# Mutating a minibinder against an AraC family ligand binding domain

The target was an AraC family ligand binding domain-containing protein from Alcaligenes faecalis, possibly one domain of the full protein.

Target sequence: MPWLDASDPFPDLTDHHVLGIAARLAQHDSGLHQHPWGQILYTHSGCITVTLDQQLCLLPPGRLIWIPALLPHQAQMSEQVDYRSVYLDPTHYP

Its site included the strand from G62 to W66, neighbouring strands bearing I40, Y42, H44 and R84 to L88, and loops around P68 and P90. The binder was an 82-residue minibinder whose first strand paired with the target's backbone at L64 and W66.

Starting binder: GYYSQALDIDLSKYDLEPKEVEGNKMIFVDKDGIEYVFVFNLSYDKENDELILTITIKKKDKDGNLKIIETLEHRTKYSFSL

Modelled complex:
Amino acid sequence: MPWLDASDPFPDLTDHHVLGIAARLAQHDSGLHQHPWGQILYTHSGCITVTLDQQLCLLPPGRLIWIPALLPHQAQMSEQVDYRSVYLDPTHYP
Amino acid sequence: GYYSQALDIDLSKYDLEPKEVEGNKMIFVDKDGIEYVFVFNLSYDKENDELILTITIKKKDKDGNLKIIETLEHRTKYSFSL
């Protein structure tokens, strides 16, 4: 499973309505950002701290978070994290 | 724009090991080797201006067929901030 570093660009979803990612990161901080796709994020190992406008969500192993499109958030990982993510385009739905 | 709170879900009750991610699906196995498939779909409720995330949890039975065991929904108001 590939390791992403902090400088890796955001995945290009221009040609996709759905994108699944399996990744391992070390000491990553996304910075405060938002994107036009909703994001499912599941932590398999390690811990992710997701800071939202009015709350802090800790994602230990076995937890899944849904971040709606355009919701500002920051994801911080203070250790090695193995995670799964699915990005969903809200403008493409049945 | 307007935004709503994120949804978080505790999946530890299933005691799952991830296997792979394929499109809008996450595939897991439990400690007994039973396969689970989580399917993520968005839909739009035009009457209420809501985006609906549907999480369909399927479990493979003894015959190898995927059976829905749980469906979760999360609704987000979809509007512009003024």

All structures and effects on binding came from prediction, not laboratory measurement. Each design added mutations to the incumbent, the best binder so far.

## L51A

With L51A engineered into the binder, the target was predicted to find it a looser partner. L51, in the fifth strand, had rested against target P90, and the alanine design had no reliable docked structure. A methyl group was probably too short to cover the proline ring.

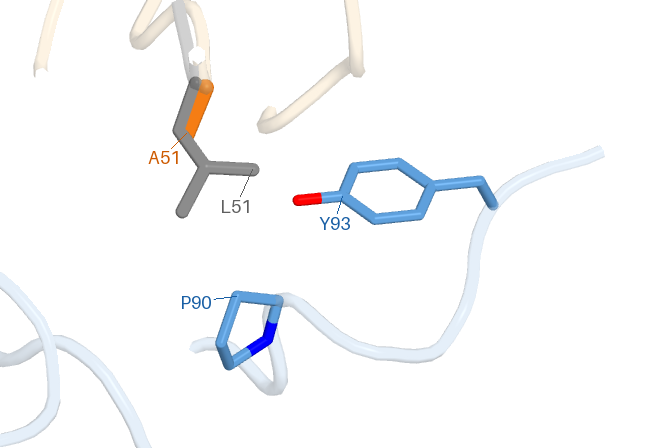
Binder L51A beside target P90 and Y93, with the old side chain gray, the new one orange and target residues blue. Throughout, dashed lines are the polar contacts of just the one model drawn; some don't hold up in repeat predictions, and the text doesn't count them.

## D10Y

For the D10Y design, predicted binding deteriorated sharply. First-strand D10 had formed a salt bridge with target R63, which neutral tyrosine could not replace. The variant could not be placed with confidence, suggesting that the charge, or the smaller size, mattered here.

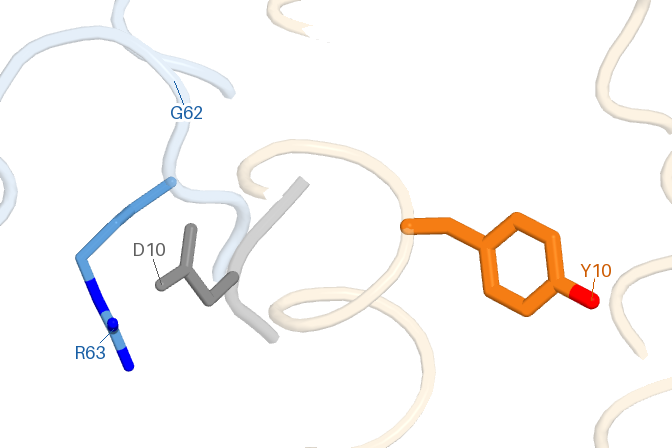
Binder D10Y, laid onto the earlier design's pose, near target G62 and R63.

## D8I

With D8I in place, the binder was predicted to outbind the incumbent by a wide margin, and replaced it. D8, also in the first strand, had bridged to target R63 and touched I65. Isoleucine instead packed against target C57, R63 and I65, although binder A6 drew back from L52. A hydrophobic, strand-favoring residue plausibly suited this patch better, especially with D10 still available to pair with the arginine.

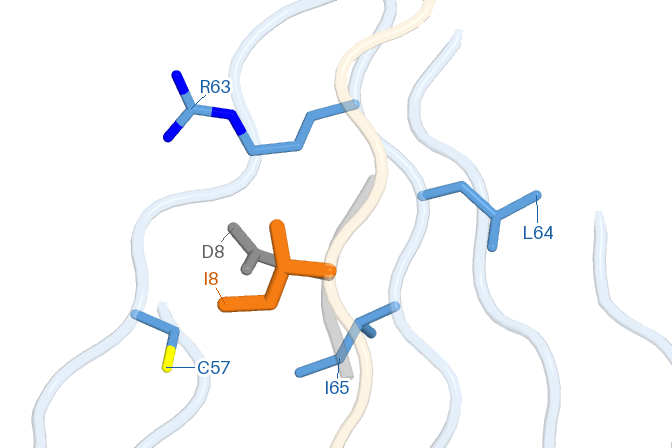
Binder D8I with target C57, R63, L64 and I65.

## A6P+D49K

A6P+D49K gave a likely better binder and became the incumbent. In the loop before the first strand, A6 had only grazed the target, whereas proline settled against target L52, Q55 and I65. Position 49, in the fifth strand, made no lasting contact either way. Elsewhere, binder Y78 gained a hydrogen bond to the backbone of target A69, and F80 met L70. Proline's rigid, nonpolar ring offered the readiest explanation, but neither mutation was tested alone.

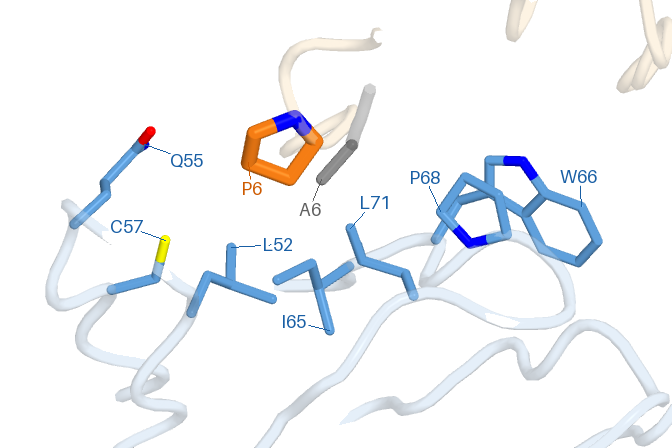
Binder A6P among target L52, Q55, I65 and nearby residues.

## Y78V

With Y78V included, the binder was expected to underperform the incumbent. Valine in this loop lost tyrosine's hydrogen bond to target A69 and found no substitute. Binder Y2, T76 and F80 also released target L71, P68 and L70, respectively, so the long tyrosine may have steadied this whole edge of the interface.

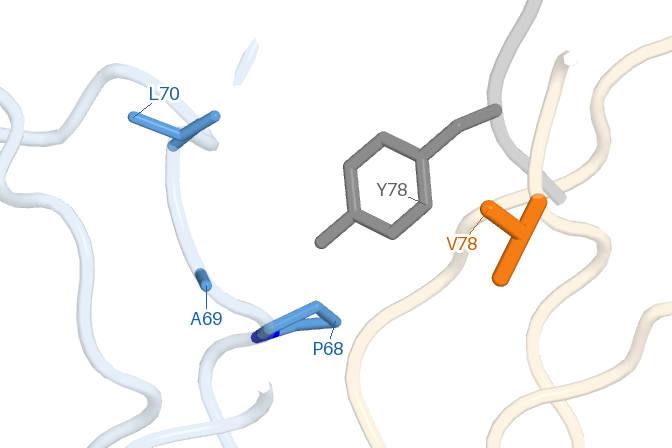
Binder Y78V beside target P68, A69 and L70.

## Y44L

Introducing Y44L made the binder a looser predicted partner. Leucine in the fourth strand still lay against target Y93, as tyrosine had. However, binder Y78 lost its bond to target A69, and Y2 shifted from target L71 to L70. The cost may have been indirect, since the local contact did not explain it.

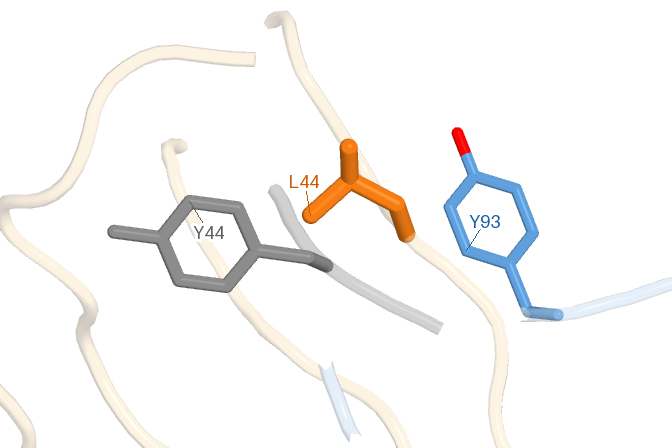
Binder Y44L next to target Y93.

## Y2V+M26A+Y78L

For Y2V+M26A+Y78L, modelled binding fell steeply. Third-strand M26 had spanned target I40, Y42, R84, S85 and V86, while alanine reached only Y42. In the loops, V2 gave up target L71 and P72, and L78 lost the bond to A69. New backbone hydrogen bonds from binder P18 and K19 to target H44 and R84 evidently did not compensate. Shrinking the methionine probably left a gap, though any of the mutations could have contributed.

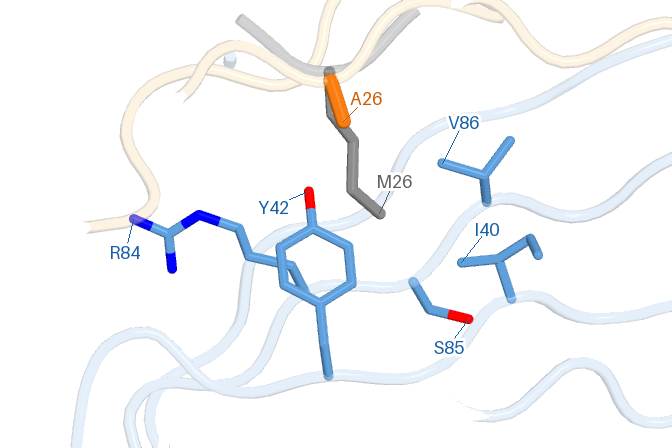
Binder M26A facing target I40, Y42, R84, S85 and V86.

## I9V+T76D

With I9V+T76D in place, the binder appeared to match the incumbent in predicted binding and was not kept. Valine preserved the first strand's backbone hydrogen bond to target L64, as befits another strand-favoring residue. In the sixth strand, aspartate only brushed target P68, where threonine had packed. Binder S4 picked up P68, while Y2, Y78 and F80 lost their contacts along the same target loop.

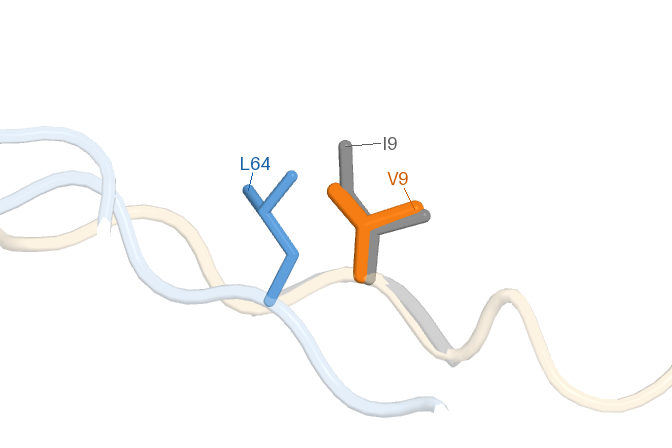
Binder I9V alongside target L64.

## I9V+E17T

I9V+E17T was likely on par with the incumbent, which stayed. V9 again kept the backbone bond to target L64. In the second strand, T17 leaned on target H44 where glutamate had hydrogen-bonded to it, suggesting that packing could stand in for that bond.

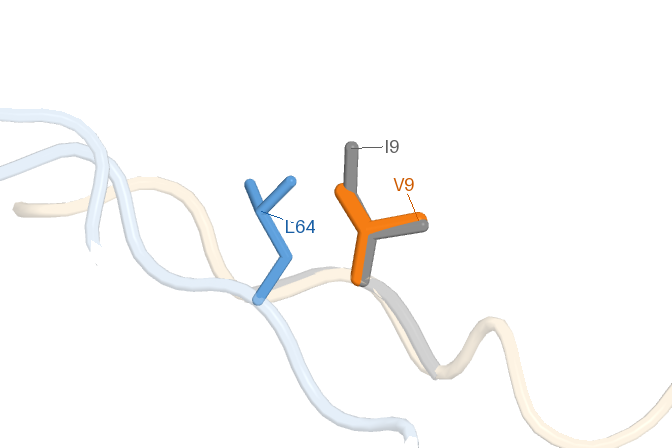
Binder I9V and its neighbour, target L64.

## D10Q+E17R+V21A

Carrying D10Q+E17R+V21A, the binder was expected to fall far short of the incumbent. No trustworthy complex emerged. Glutamine removed the charge paired with target R63, arginine replaced the glutamate bonded to target H44, and alanine shortened the second-strand valine lying on target G20 and R84. Their separate costs were unknown.

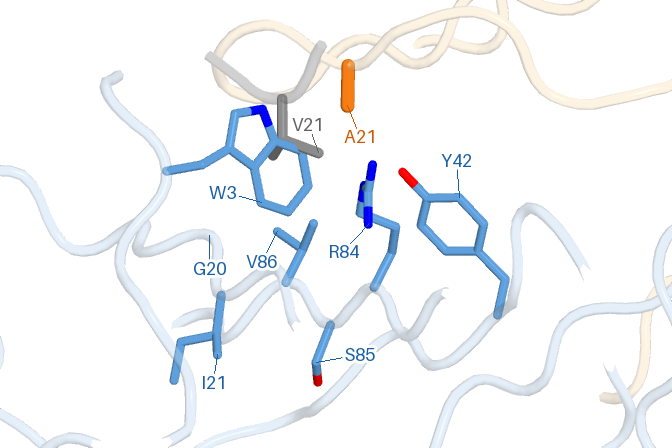
Binder V21A near target G20, I21, Y42 and R84 to V86.

## V21G

With V21G engineered in, the target was predicted to find the binder a much looser partner, and their arrangement became uncertain. Glycine removed the side chain that had covered target G20 and R84. It also favors strands poorly, so lost packing and a more flexible second strand were both plausible causes.

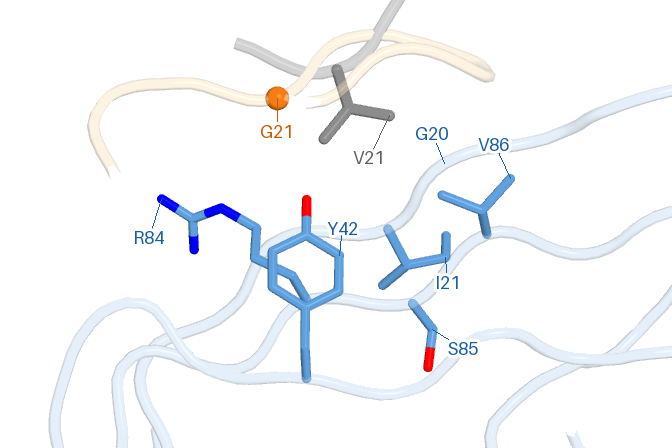
Binder V21G facing target G20, R84 and surrounding residues.

## Q5T+I9N

For Q5T+I9N, binding probably deteriorated severely. The model found no dependable placement. Loop residue Q5 had hardly reached target Q55, whereas I9 had paired with the backbone of target L64. Polar asparagine suits strands less well than isoleucine or valine and may have unsettled that pairing, although Q5T could not be excluded.

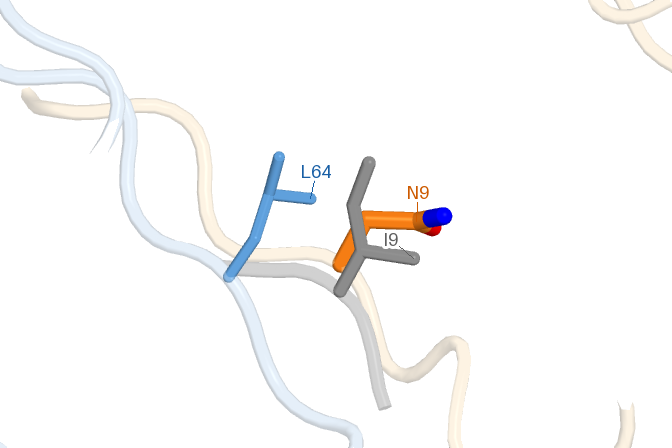
Binder I9N beside target L64.

## L16E

With L16E in place, the binder was predicted to underperform the incumbent greatly. This loop leucine had only skimmed target Y42, and glutamate made similarly faint contact with Y42, H44 and P61. Binder P18 came off target H44 and R84, and Y2 off L71, despite gains that included a salt bridge from binder E17 to target R84. Leucine may have helped position the second strand, but the direct contacts did not explain so large a drop.

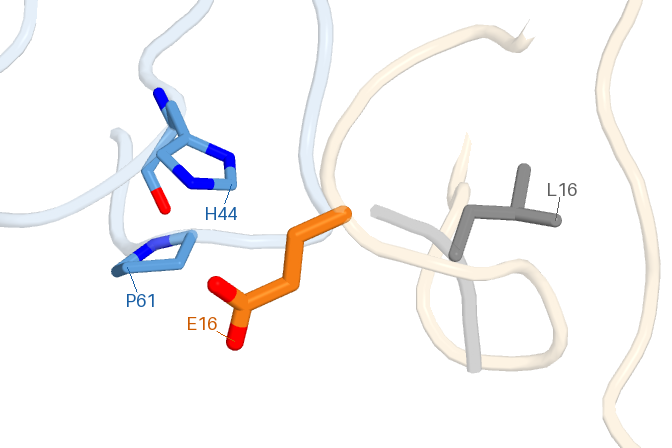
Binder L16E near target H44 and P61.

## F40Y+F80Y

F40Y+F80Y yielded a likely far poorer binder, with no convincing bound arrangement. Fourth-strand F40 had nestled among target I40, L64 and V86, and loop residue F80 had touched target L70. Each mutation added a hydroxyl beside nonpolar surface. Burying one at position 40 seemed the likelier problem, but the two were not separated.

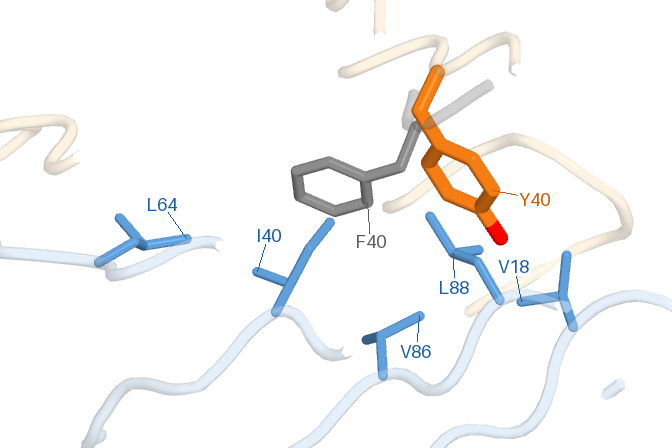
Binder F40Y among target V18, I40, L64, V86 and L88.

## Y2K+E17S+V21H

With Y2K+E17S+V21H included, the binder was expected to trail the incumbent by a long way. K2 lost target L71 and P72, and S17 no longer held H44. The bulkier H21 traded target G20 and R84 for M1 and V86. Binder P18 and M26 also left target R84, despite some new packing elsewhere. Histidine may have fitted poorly, though it was not tested alone.

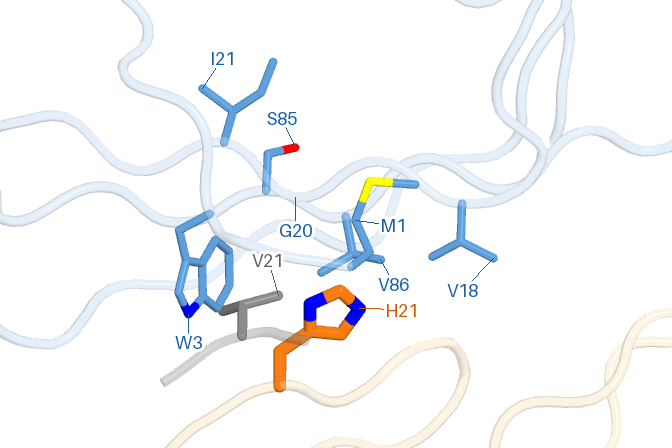
Binder V21H with target M1, G20, V86 and nearby residues.

## S4P+E17T+T76D

Adding S4P+E17T+T76D made the binder a tighter predicted partner, and all three were kept. Loop residue S4 had made no consistent contact, but proline sat against target P68. T17 again packed on target H44, while D76 retained P68 and gained a hydrogen bond to target W66. Binder Y2 lost target L71. E17T and T76D had each been neutral alongside I9V, so the proline may have helped organize this corner, but the gain belonged to the combination.

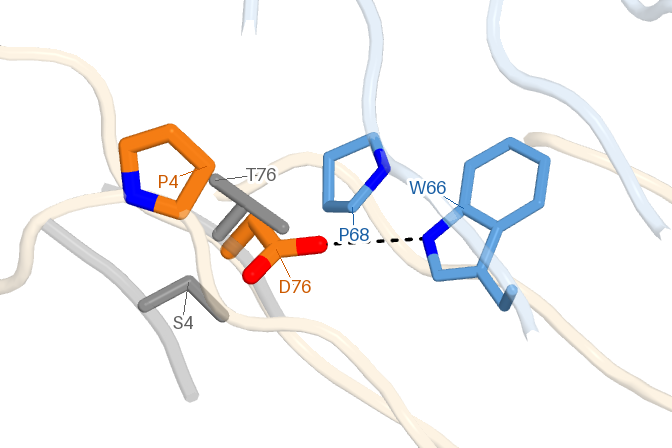
Binder T76D and S4P beside target W66 and P68.

## The best design

The last design, S4P+A6P+D8I+E17T+D49K+T76D relative to the start, was the best overall. It had a confidently modelled interface and was predicted to bind far better than the starting binder.

Final binder: GYYPQPLIIDLSKYDLTPKEVEGNKMIFVDKDGIEYVFVFNLSYDKENKELILTITIKKKDKDGNLKIIETLEHRDKYSFSL

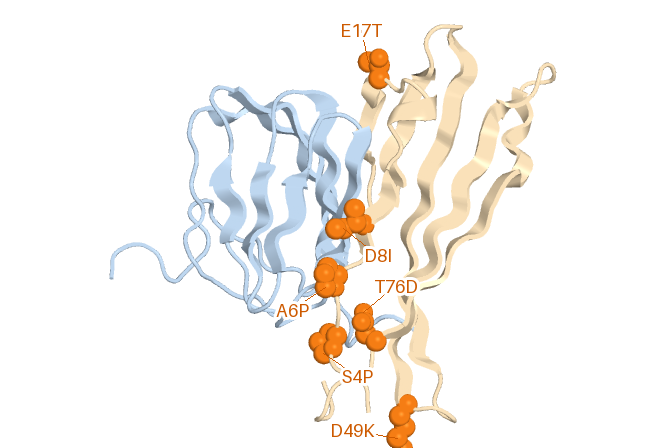
The final complex, with the target pale blue, the binder pale orange and side chains that differ from the start as orange spheres.

## What this target wants

The predictions favored backbone pairing of binder residues 7 to 12 along target G62 to W66. Within that stretch, they preferred hydrophobic isoleucine at position 8, isoleucine or valine at 9, and aspartate at 10 facing target R63.

Nonpolar packing carried much of the remaining interface: binder V21 on target G20 and R84, M26 and F40 over I40 and V86, and L42 and L51 against P90. Around target W66 to L70, the best design combined binder P4, D76, F80 and the hydrogen-bonding Y78, with P6 nearby on target I65. Position 17 accepted glutamate or threonine beside target H44.

The predictions argued against shrinking binder V21, L51 or Y78, putting tyrosine at 10, placing glutamate at 16, or exchanging Y44 for leucine. Alanine at 26, asparagine at 9 and tyrosine at 40 also looked unfavorable, though that evidence came only from combined mutations.